Client: The target is a PPC domain-containing protein from Bacillota: MNVREHTKEANIKRVIVGRIPRGEDLLTGIREICEEYGIKNGYITGLLGSLDTGRFIYAIPNEEGKIGFVYSDSVDVEGPLELLAGQGLIGTEDNGNLSIHLHMLVSDKYMRVFGGHFVDGGNRVAATAEIVIHEIENAEYKREFDNQTGFKLFKIK

The starting minibinder is: LRELLRALSKDSSPEAYRAVQKAFERESLVAQRRSFLKAARNSHSSPVSARHWAEQAELTHREIVELDAQ

Structure prediction before any mutation:
């Protein structure tokens, strides 16, 4: 691996701590926090709480995938769910819109654990979603198509 | 829907509150079962994944039956 091609030194600019209240969509809430503080590059280092609904996709082995897998159709799970862990990256697309890459683990009333890439519009906060965001400076996450994998990935600029 | 449950939390009839709560729970279970069946039929699913989601749908079906018996 050419490390300098794929990495860049950055600094933490600010730490935002907060919560997303009951009834809000989780990804919308994260986006609104970022917009309020003007965060365009960062990462989510703490995320826990509860959800009334969750929506995720996951990787499935498949020969039609450029690197041997594709993503599932979305799976919806009904709550109450414990939001056990969440982490993600915050960057931008070519059009300047925020792009949030969020992976989470949730558990339900049967202690089934679900996890994957959580997608917009299907993740409603039950009691609270408590969050810690680190804004970074001197590096950028840009969502771009990657020819090697065939996916849109965050490139570090 | 969620607004209705909040309003009914002050209801003077416990039976009415429980009936509405049960109806919402049932609707959630039906939606969950539908989602698991859809995941089982997903053309991208492996046979192992398909069996997993079908089993989750069956569990959810049994929950609906138990709820209806209450």
């Amino acid at each position: 691996m050419n490390v300098r091609e794929h990495t860049k030194e950055a600094n933490i600019k600010r730490v935002i701590v907060g919560r997303i209240p009951r009834g809000e969509d989780l990804l919308t809430g994260i986006r609104e926090i970022c917009e309020e503080y003007g965060i365009k590059n960062g990462y989510i280092t703490g995320l826990l709480g509860s959800l009334d609904t969750g929506r995720f996709i996951y990787a499935i082995p498949n020969e039609e995938g450029k690197i041997g897998f594709v993503y599932s159709d979305s799976v919806d799970v009904e709550g109450p769910l414990e939001l056990l862990a969440g982490q993600g990256l915050i960057g931008t697309e070519d059009n300047g819109n925020l792009s949030i890459h969020l992976h989470m683990l949730v558990s339900d009333k049967y202690m089934r654990v679900f996890g994957g890439h959580f997608v917009d519009g299907g993740n409603r906060v039950a009691a609270t979603a408590e969050i810690v965001i680190h804004e970074i400076e001197n590096a950028e996450y840009k969502r771009e198509f990657d020819n090697q994998t065939g996916f849109k990935l965050f490139k570090i600029k | 829907l969620r607004e209705l449950l909040r309003a009914l939390s002050k209801d003077s009839s416990p039976e009415a509150y429980r009936a509405v709560q049960k109806a919402f729970e049932r609707e959630s279970l039906v939606a969950q079962r539908r989602s698991f069946l859809k995941a089982a039929r997903n053309s991208h699913s492996s046979p192992v994944s398909a069996r997993h989601w079908a089993e989750q749908a069956e569990l959810t079906h049994r929950e609906i039956v138990e709820l209806d018996a209450q």

Consultant: Every structure and binding outcome here comes from computation, not from measurement.

Client: The first mutant changes the binder by R to Q at position 2, E to K at 25, F to K at 36 and L to R at 59. What happens?

Consultant: R2 has no steady contact, E25 forms a salt bridge with target K109, F36 rests against target V77, R112 and F114, and L59 against target Y110. Predicted binding is weaker, with no reliable pose. New positive charges near target K109 and R112 may be repelled.

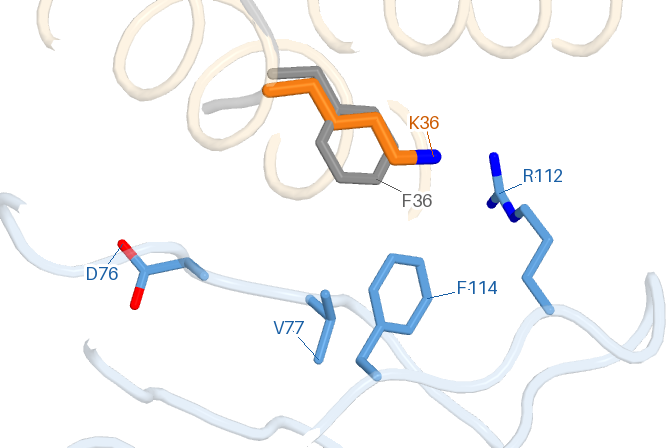
F to K at position 36, overlaid on the parent pose, with the old side chain gray, the new orange, and target V77, R112 and F114 blue. In every panel, a dashed line is a polar contact in that particular model; the description keeps to bonds found in a majority of the models.

Client: What about S to D at position 35, F to I at 36, S to P at 46 and L to R at 59?

Consultant: S35 hydrogen-bonds to the backbone of target D76, S46 grazes target I60, and F36 and L59 sit as before. This mutant is predicted to bind more weakly, and its placement is uncertain. D35 might repel target D76, though no replacement is isolated.

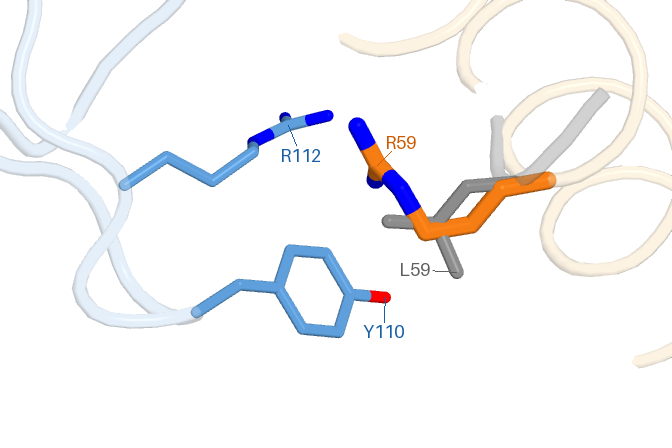
L to R at position 59, overlaid near target Y110 and R112.

Client: And H to K at position 44 alone?

Consultant: H44, in a binder loop, leans on target V70. Modelled binding weakens, leaving no dependable pose. The contacts don't reveal why.

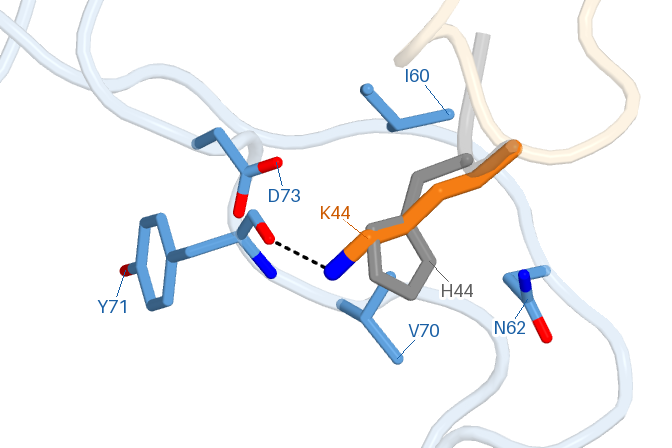
H to K at position 44, beside target I60, N62, V70 and D73.

Client: How do W to I at position 53 and E to Y at 63 fare?

Consultant: Both lie in the binder's third helix. W53 hydrogen-bonds to target Y58 and nestles against Y58, V75 and F114; E63 pairs with target K109 and hydrogen-bonds to Y110. The prediction is weaker binding, without a clear pose. Losing either the broad ring or the charge pair could be responsible.

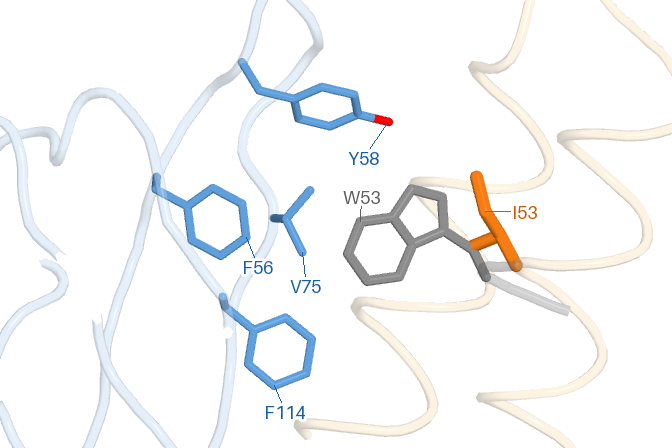
W to I at position 53, overlaid near target Y58, V75 and F114.

Client: Suppose we take F to L at position 36 and S to G at 46?

Consultant: F36 reaches from the second helix to target V77, R112 and F114, while S46 only brushes target I60. Computed binding is weaker and the docking unresolved. Leucine may fill the patch less well, or glycine may loosen the loop.

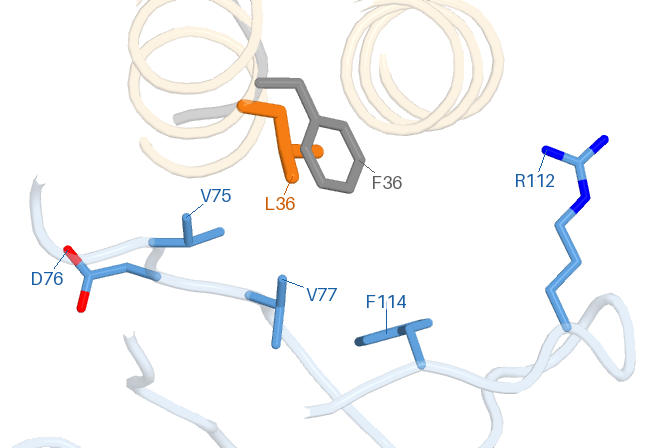
F to L at position 36, beside target V77, R112 and F114.

Client: What of N to Q at position 42 with Q to H at 56?

Consultant: N42 hydrogen-bonds to target D73, and Q56 to target R112. Weaker binding is predicted, with no trustworthy pose. Both replacements stay polar, so altered reach or shape may matter.

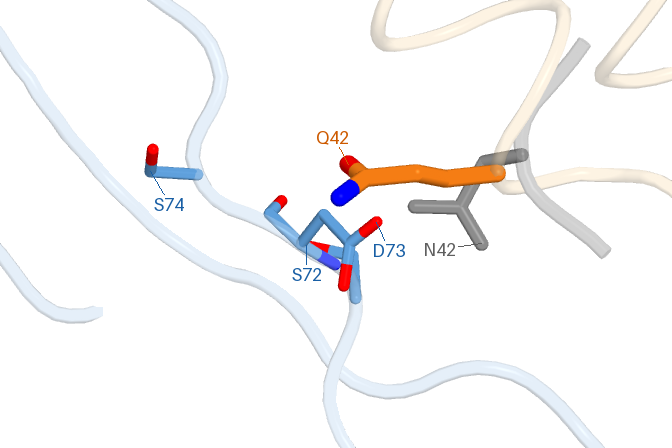
N to Q at position 42, overlaid near target S72, D73 and S74.

Client: Then R to E at position 2, S to I at 49, W to Y at 53 and Q to K at 56?

Consultant: R2 lacks a steady partner, S49 skims target Y58, W53 bonds to that tyrosine, and Q56 to target R112. Predicted binding comes out weaker, the placement doubtful. Lysine beside target R112 is one suspect, the smaller ring another.

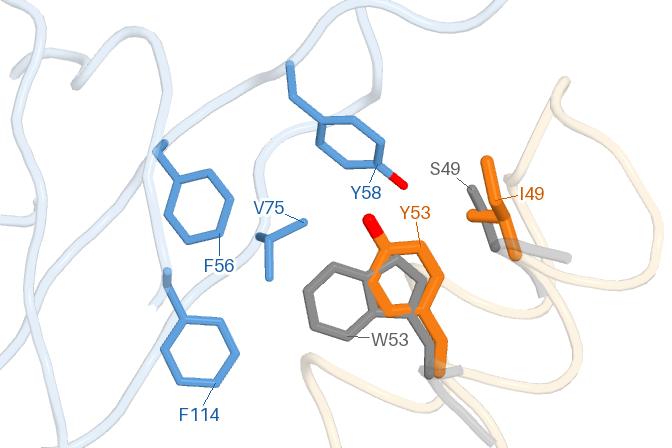
W to Y at position 53 and S to I at 49, overlaid near target F56, Y58, V75 and F114.

Client: And W to Y at position 53 by itself?

Consultant: W53 spans target Y58, V75 and F114. This replacement alone makes predicted binding weaker and the pose unreliable. Tyrosine is aromatic and can hydrogen-bond, but probably cannot match tryptophan's size and geometry.

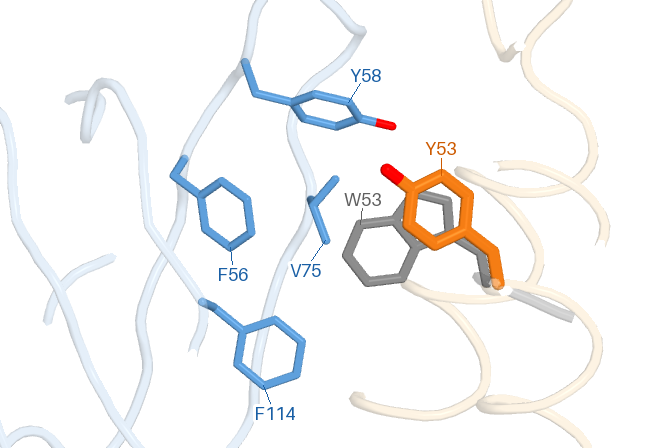
W to Y at position 53, overlaid near target Y58, V75 and F114.

Client: What comes of Q to F at position 56 and L to M at 59?

Consultant: Q56 hydrogen-bonds to target R112, and L59 touches target Y110. Predicted binding is about the same, so the parent sequence stays. F56 lies against target R112 and F114, and M59 keeps the Y110 contact. H44 gains a backbone hydrogen bond to target N62, while E25 loses its bridge to target K109. Gains and losses may cancel.

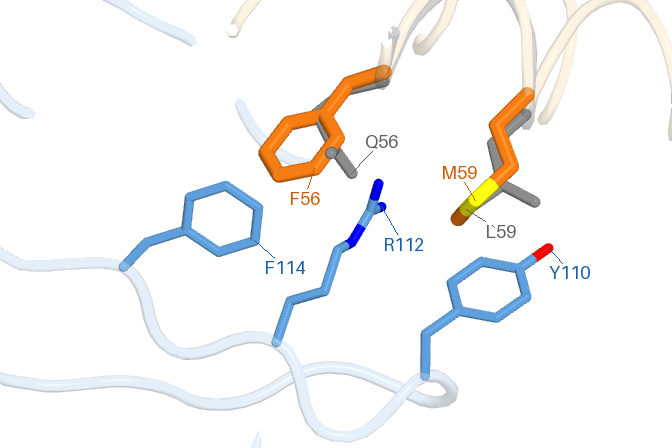
Q to F at position 56 and L to M at 59, beside target Y110, R112 and F114.

Client: How about S to G at position 28, L to S at 29, S to L at 35 and N to Q at 42?

Consultant: S28 and L29 lightly touch target E78 and K109 respectively; S35 and N42 hydrogen-bond to target D76 and D73. Expected binding is weaker, with no settled pose. Leucine cannot make serine's side-chain hydrogen bond, and glycine may destabilize the helix.

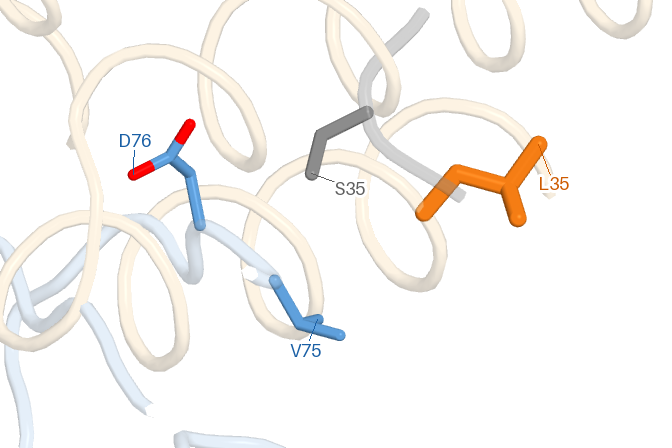
S to L at position 35, overlaid near target V75 and D76.

Client: What does R to S at position 2 do?

Consultant: R2, in the first helix, has no lasting target contact. Predicted binding is essentially unchanged, and the parent sequence is kept. S2 finds no steady partner either; the pose differs, which the contacts don't explain.

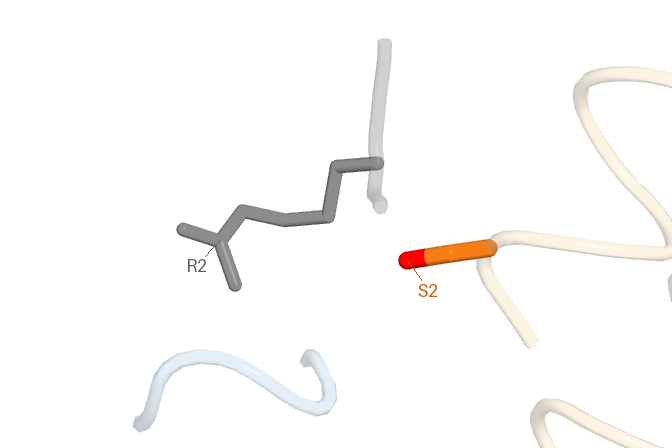
R to S at position 2, with the old binder overlaid on the new pose and no target residue nearby.

Client: And Q to K at position 32 with S to M at 49?

Consultant: Q32 hydrogen-bonds to the backbone of target D76 and E78, while S49 hardly reaches target Y58. Binding is weaker in the prediction, and the pose uncertain. Glutamine's amide both donates and accepts hydrogen bonds, which probably suits this strand better than lysine, a donor only.

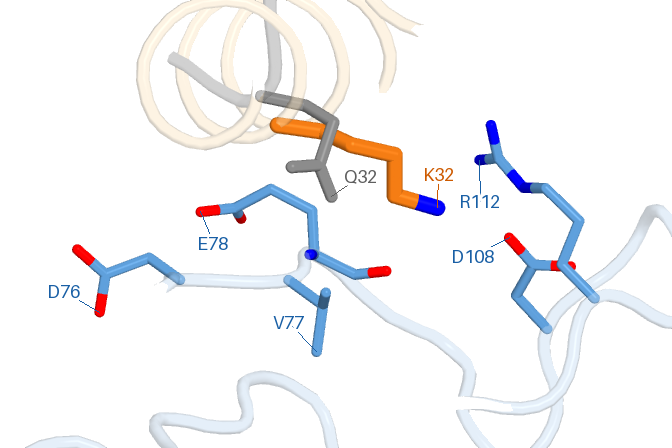
Q to K at position 32, overlaid near target D76, V77 and E78.

Client: What about N to Y at position 42?

Consultant: N42 hydrogen-bonds from the loop to target D73. Modelled binding is weaker, with no convincing arrangement. The ring may be too bulky here.

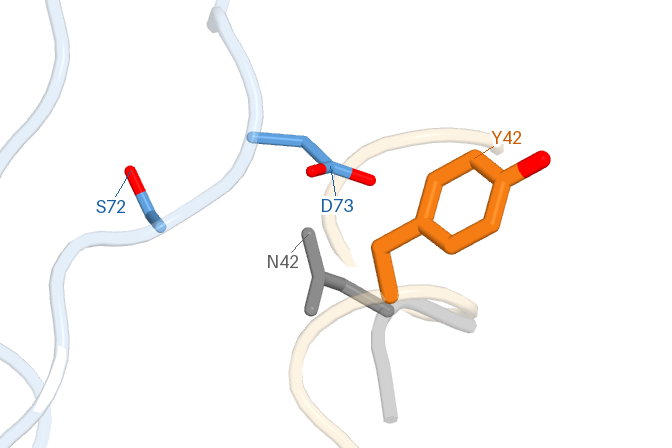
N to Y at position 42, beside target S72 and D73.

Client: And H to R at position 44?

Consultant: H44 sits against target V70. Predicted binding again weakens, and no reliable pose emerges. Positive charge alone apparently isn't enough in this parent sequence.

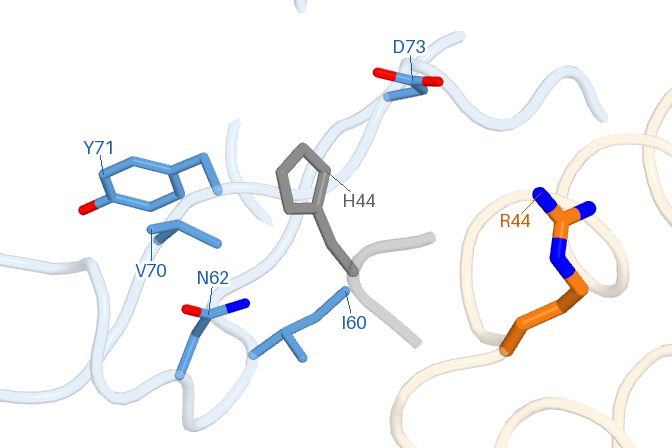
H to R at position 44, overlaid near target I60, V70 and D73.

Client: How does F to D at position 36 do with L to Q at 59?

Consultant: F36 covers target V77, R112 and F114, and L59 meets target Y110. The mutant has weaker predicted binding and an unresolved pose. Although aspartate could pair with target R112, nonpolar coverage seems more valuable.

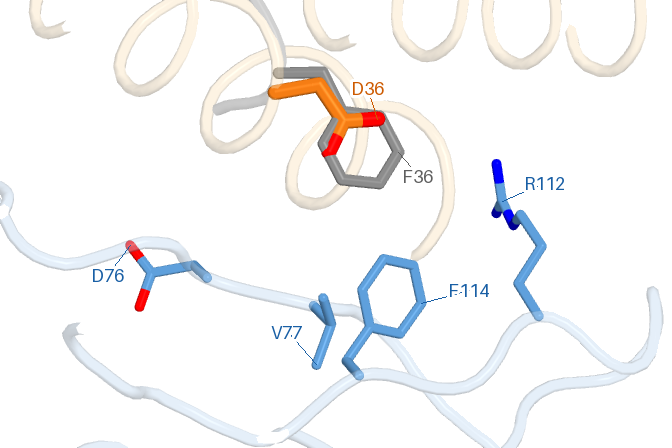
F to D at position 36, overlaid near target V77, R112 and F114.

Client: What about A to R at position 31?

Consultant: A31, in the second helix, touches target E78. Predicted binding is far stronger, and this mutant becomes the parent sequence. R31 keeps that contact and adds a salt bridge to E78, while H44 gains a backbone hydrogen bond to target N62. Pairing the target's acid with a long, positive side chain likely drives the gain.

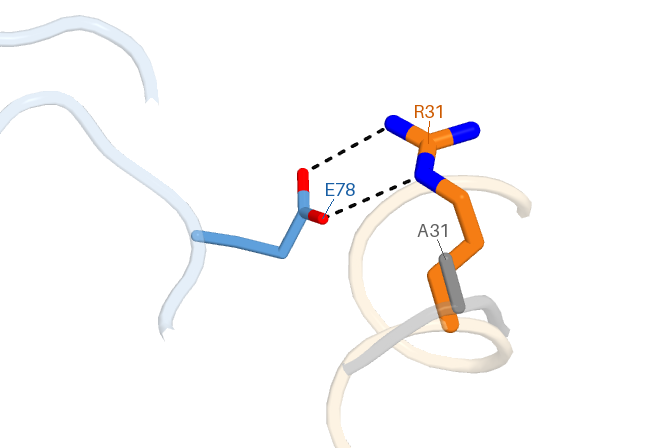
A to R at position 31, beside target E78.

Client: And H to K at position 44 with S to G at 45?

Consultant: H44 now contacts target I60 and V70, with the backbone bond to N62; S45 has no steady partner. Stronger binding is predicted, so both replacements join the parent sequence. K44 retains those contacts, touches target S72 and forms a salt bridge with target D73; G45 makes no steady contact. The same lysine weakened predicted binding earlier, so R31's anchoring or glycine's flexibility may let it settle.

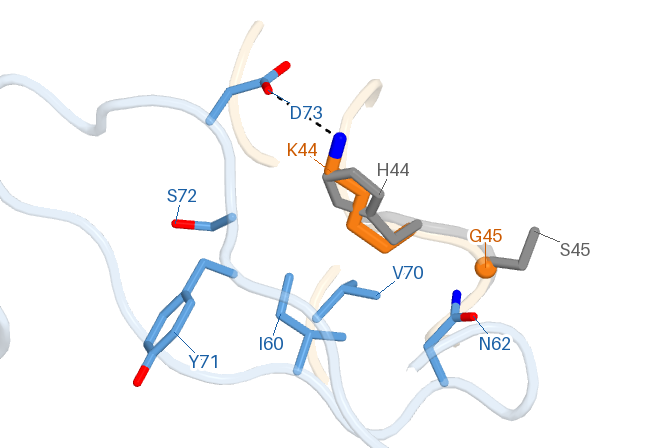
H to K at position 44 and S to G at 45, beside target I60, N62, V70, S72 and D73.

Client: Then Y to R at position 17, L to A at 37, N to S at 42 and Q to M at 56?

Consultant: Y17 and L37 have no steady contacts, N42 now only grazes target D73, and Q56 hydrogen-bonds to target R112. Computed binding is stronger, and all four carry forward. S42 hydrogen-bonds to target D73, M56 lies against target R112 and F114, and R17 and A37 remain unengaged. The restored bond and added packing are plausible causes, but neither is isolated.

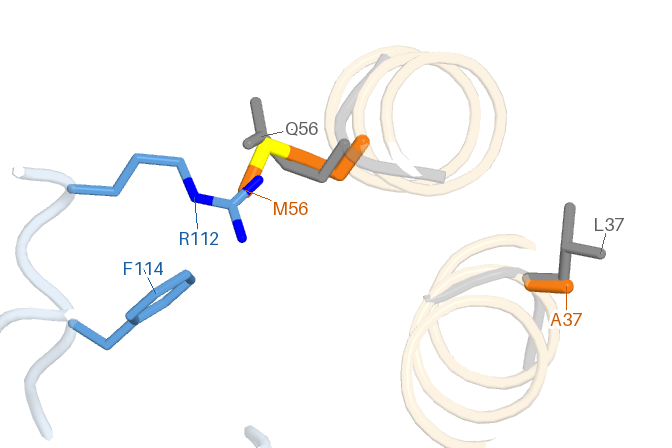
Q to M at position 56 and L to A at 37, with target R112 and F114.

Client: What of S to A at position 28 and K to T at 44?

Consultant: S28 now hydrogen-bonds to target E78, and K44 engages target I60, N62, V70, S72 and D73. Predicted binding is weaker, so the parent sequence stands. A28 scarcely meets target E78, T44 has no steady contact, and S42 loses its bond to target D73. Threonine probably lacks the reach and charge to hold the loop, though the lost serine hydroxyl may also count.

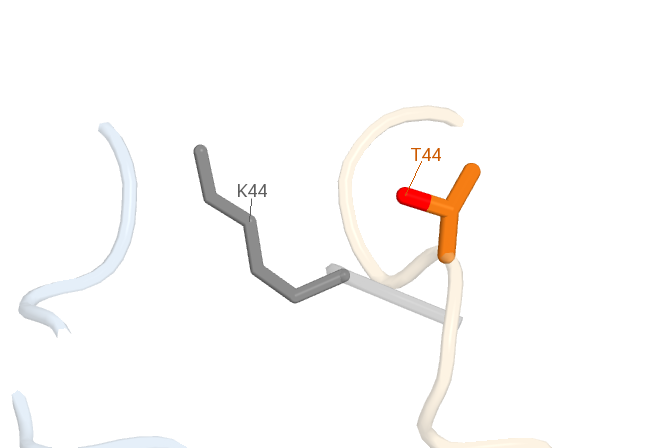
K to T at position 44, with the old binder overlaid on the new pose and no target residue nearby.

Client: Which design is best overall?

Consultant: The current parent sequence, with a confidently modelled interface and far stronger predicted binding than the start: LRELLRALSKDSSPEARRAVQKAFERESLVRQRRSFAKAARSSKGSPVSARHWAEMAELTHREIVELDAQ

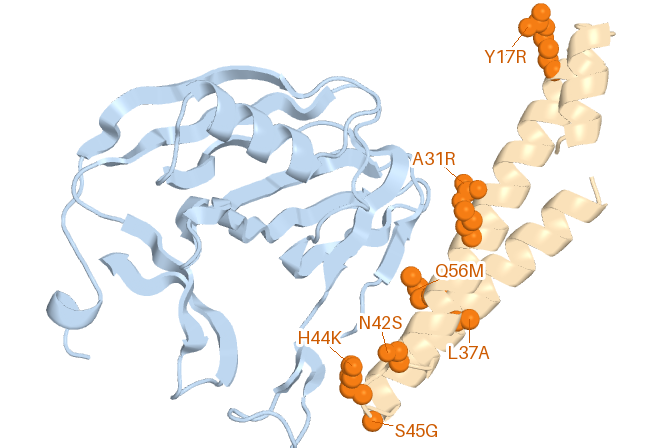
The whole final complex, with the target pale blue, the binder pale orange and side chains that differ from the start as orange spheres.

Client: So what does this target want from a binder?

Consultant: Along the target's D76 to E78 strand, the predictions favor polar partners: R31 for a salt bridge, the clearest single gain, Q32 and S35 for backbone hydrogen bonds, and S28 for a bond to E78. Over target Y58, V75, R112 and F114, they favor large, mostly nonpolar side chains: W53, F36 and M56. Near target D73, they favor a small polar S42 and a long, positive K44, the latter alongside R31 and G45. Binder E25 and E63 meet target K109 and Y110.

The predictions disfavor shrinking W53 or putting a bulky ring at position 42. Less certainly, since those replacements come in groups, they also disfavor losing F36's ring, giving up the strand hydrogen bonds, or placing like charges beside target D76, K109 and R112.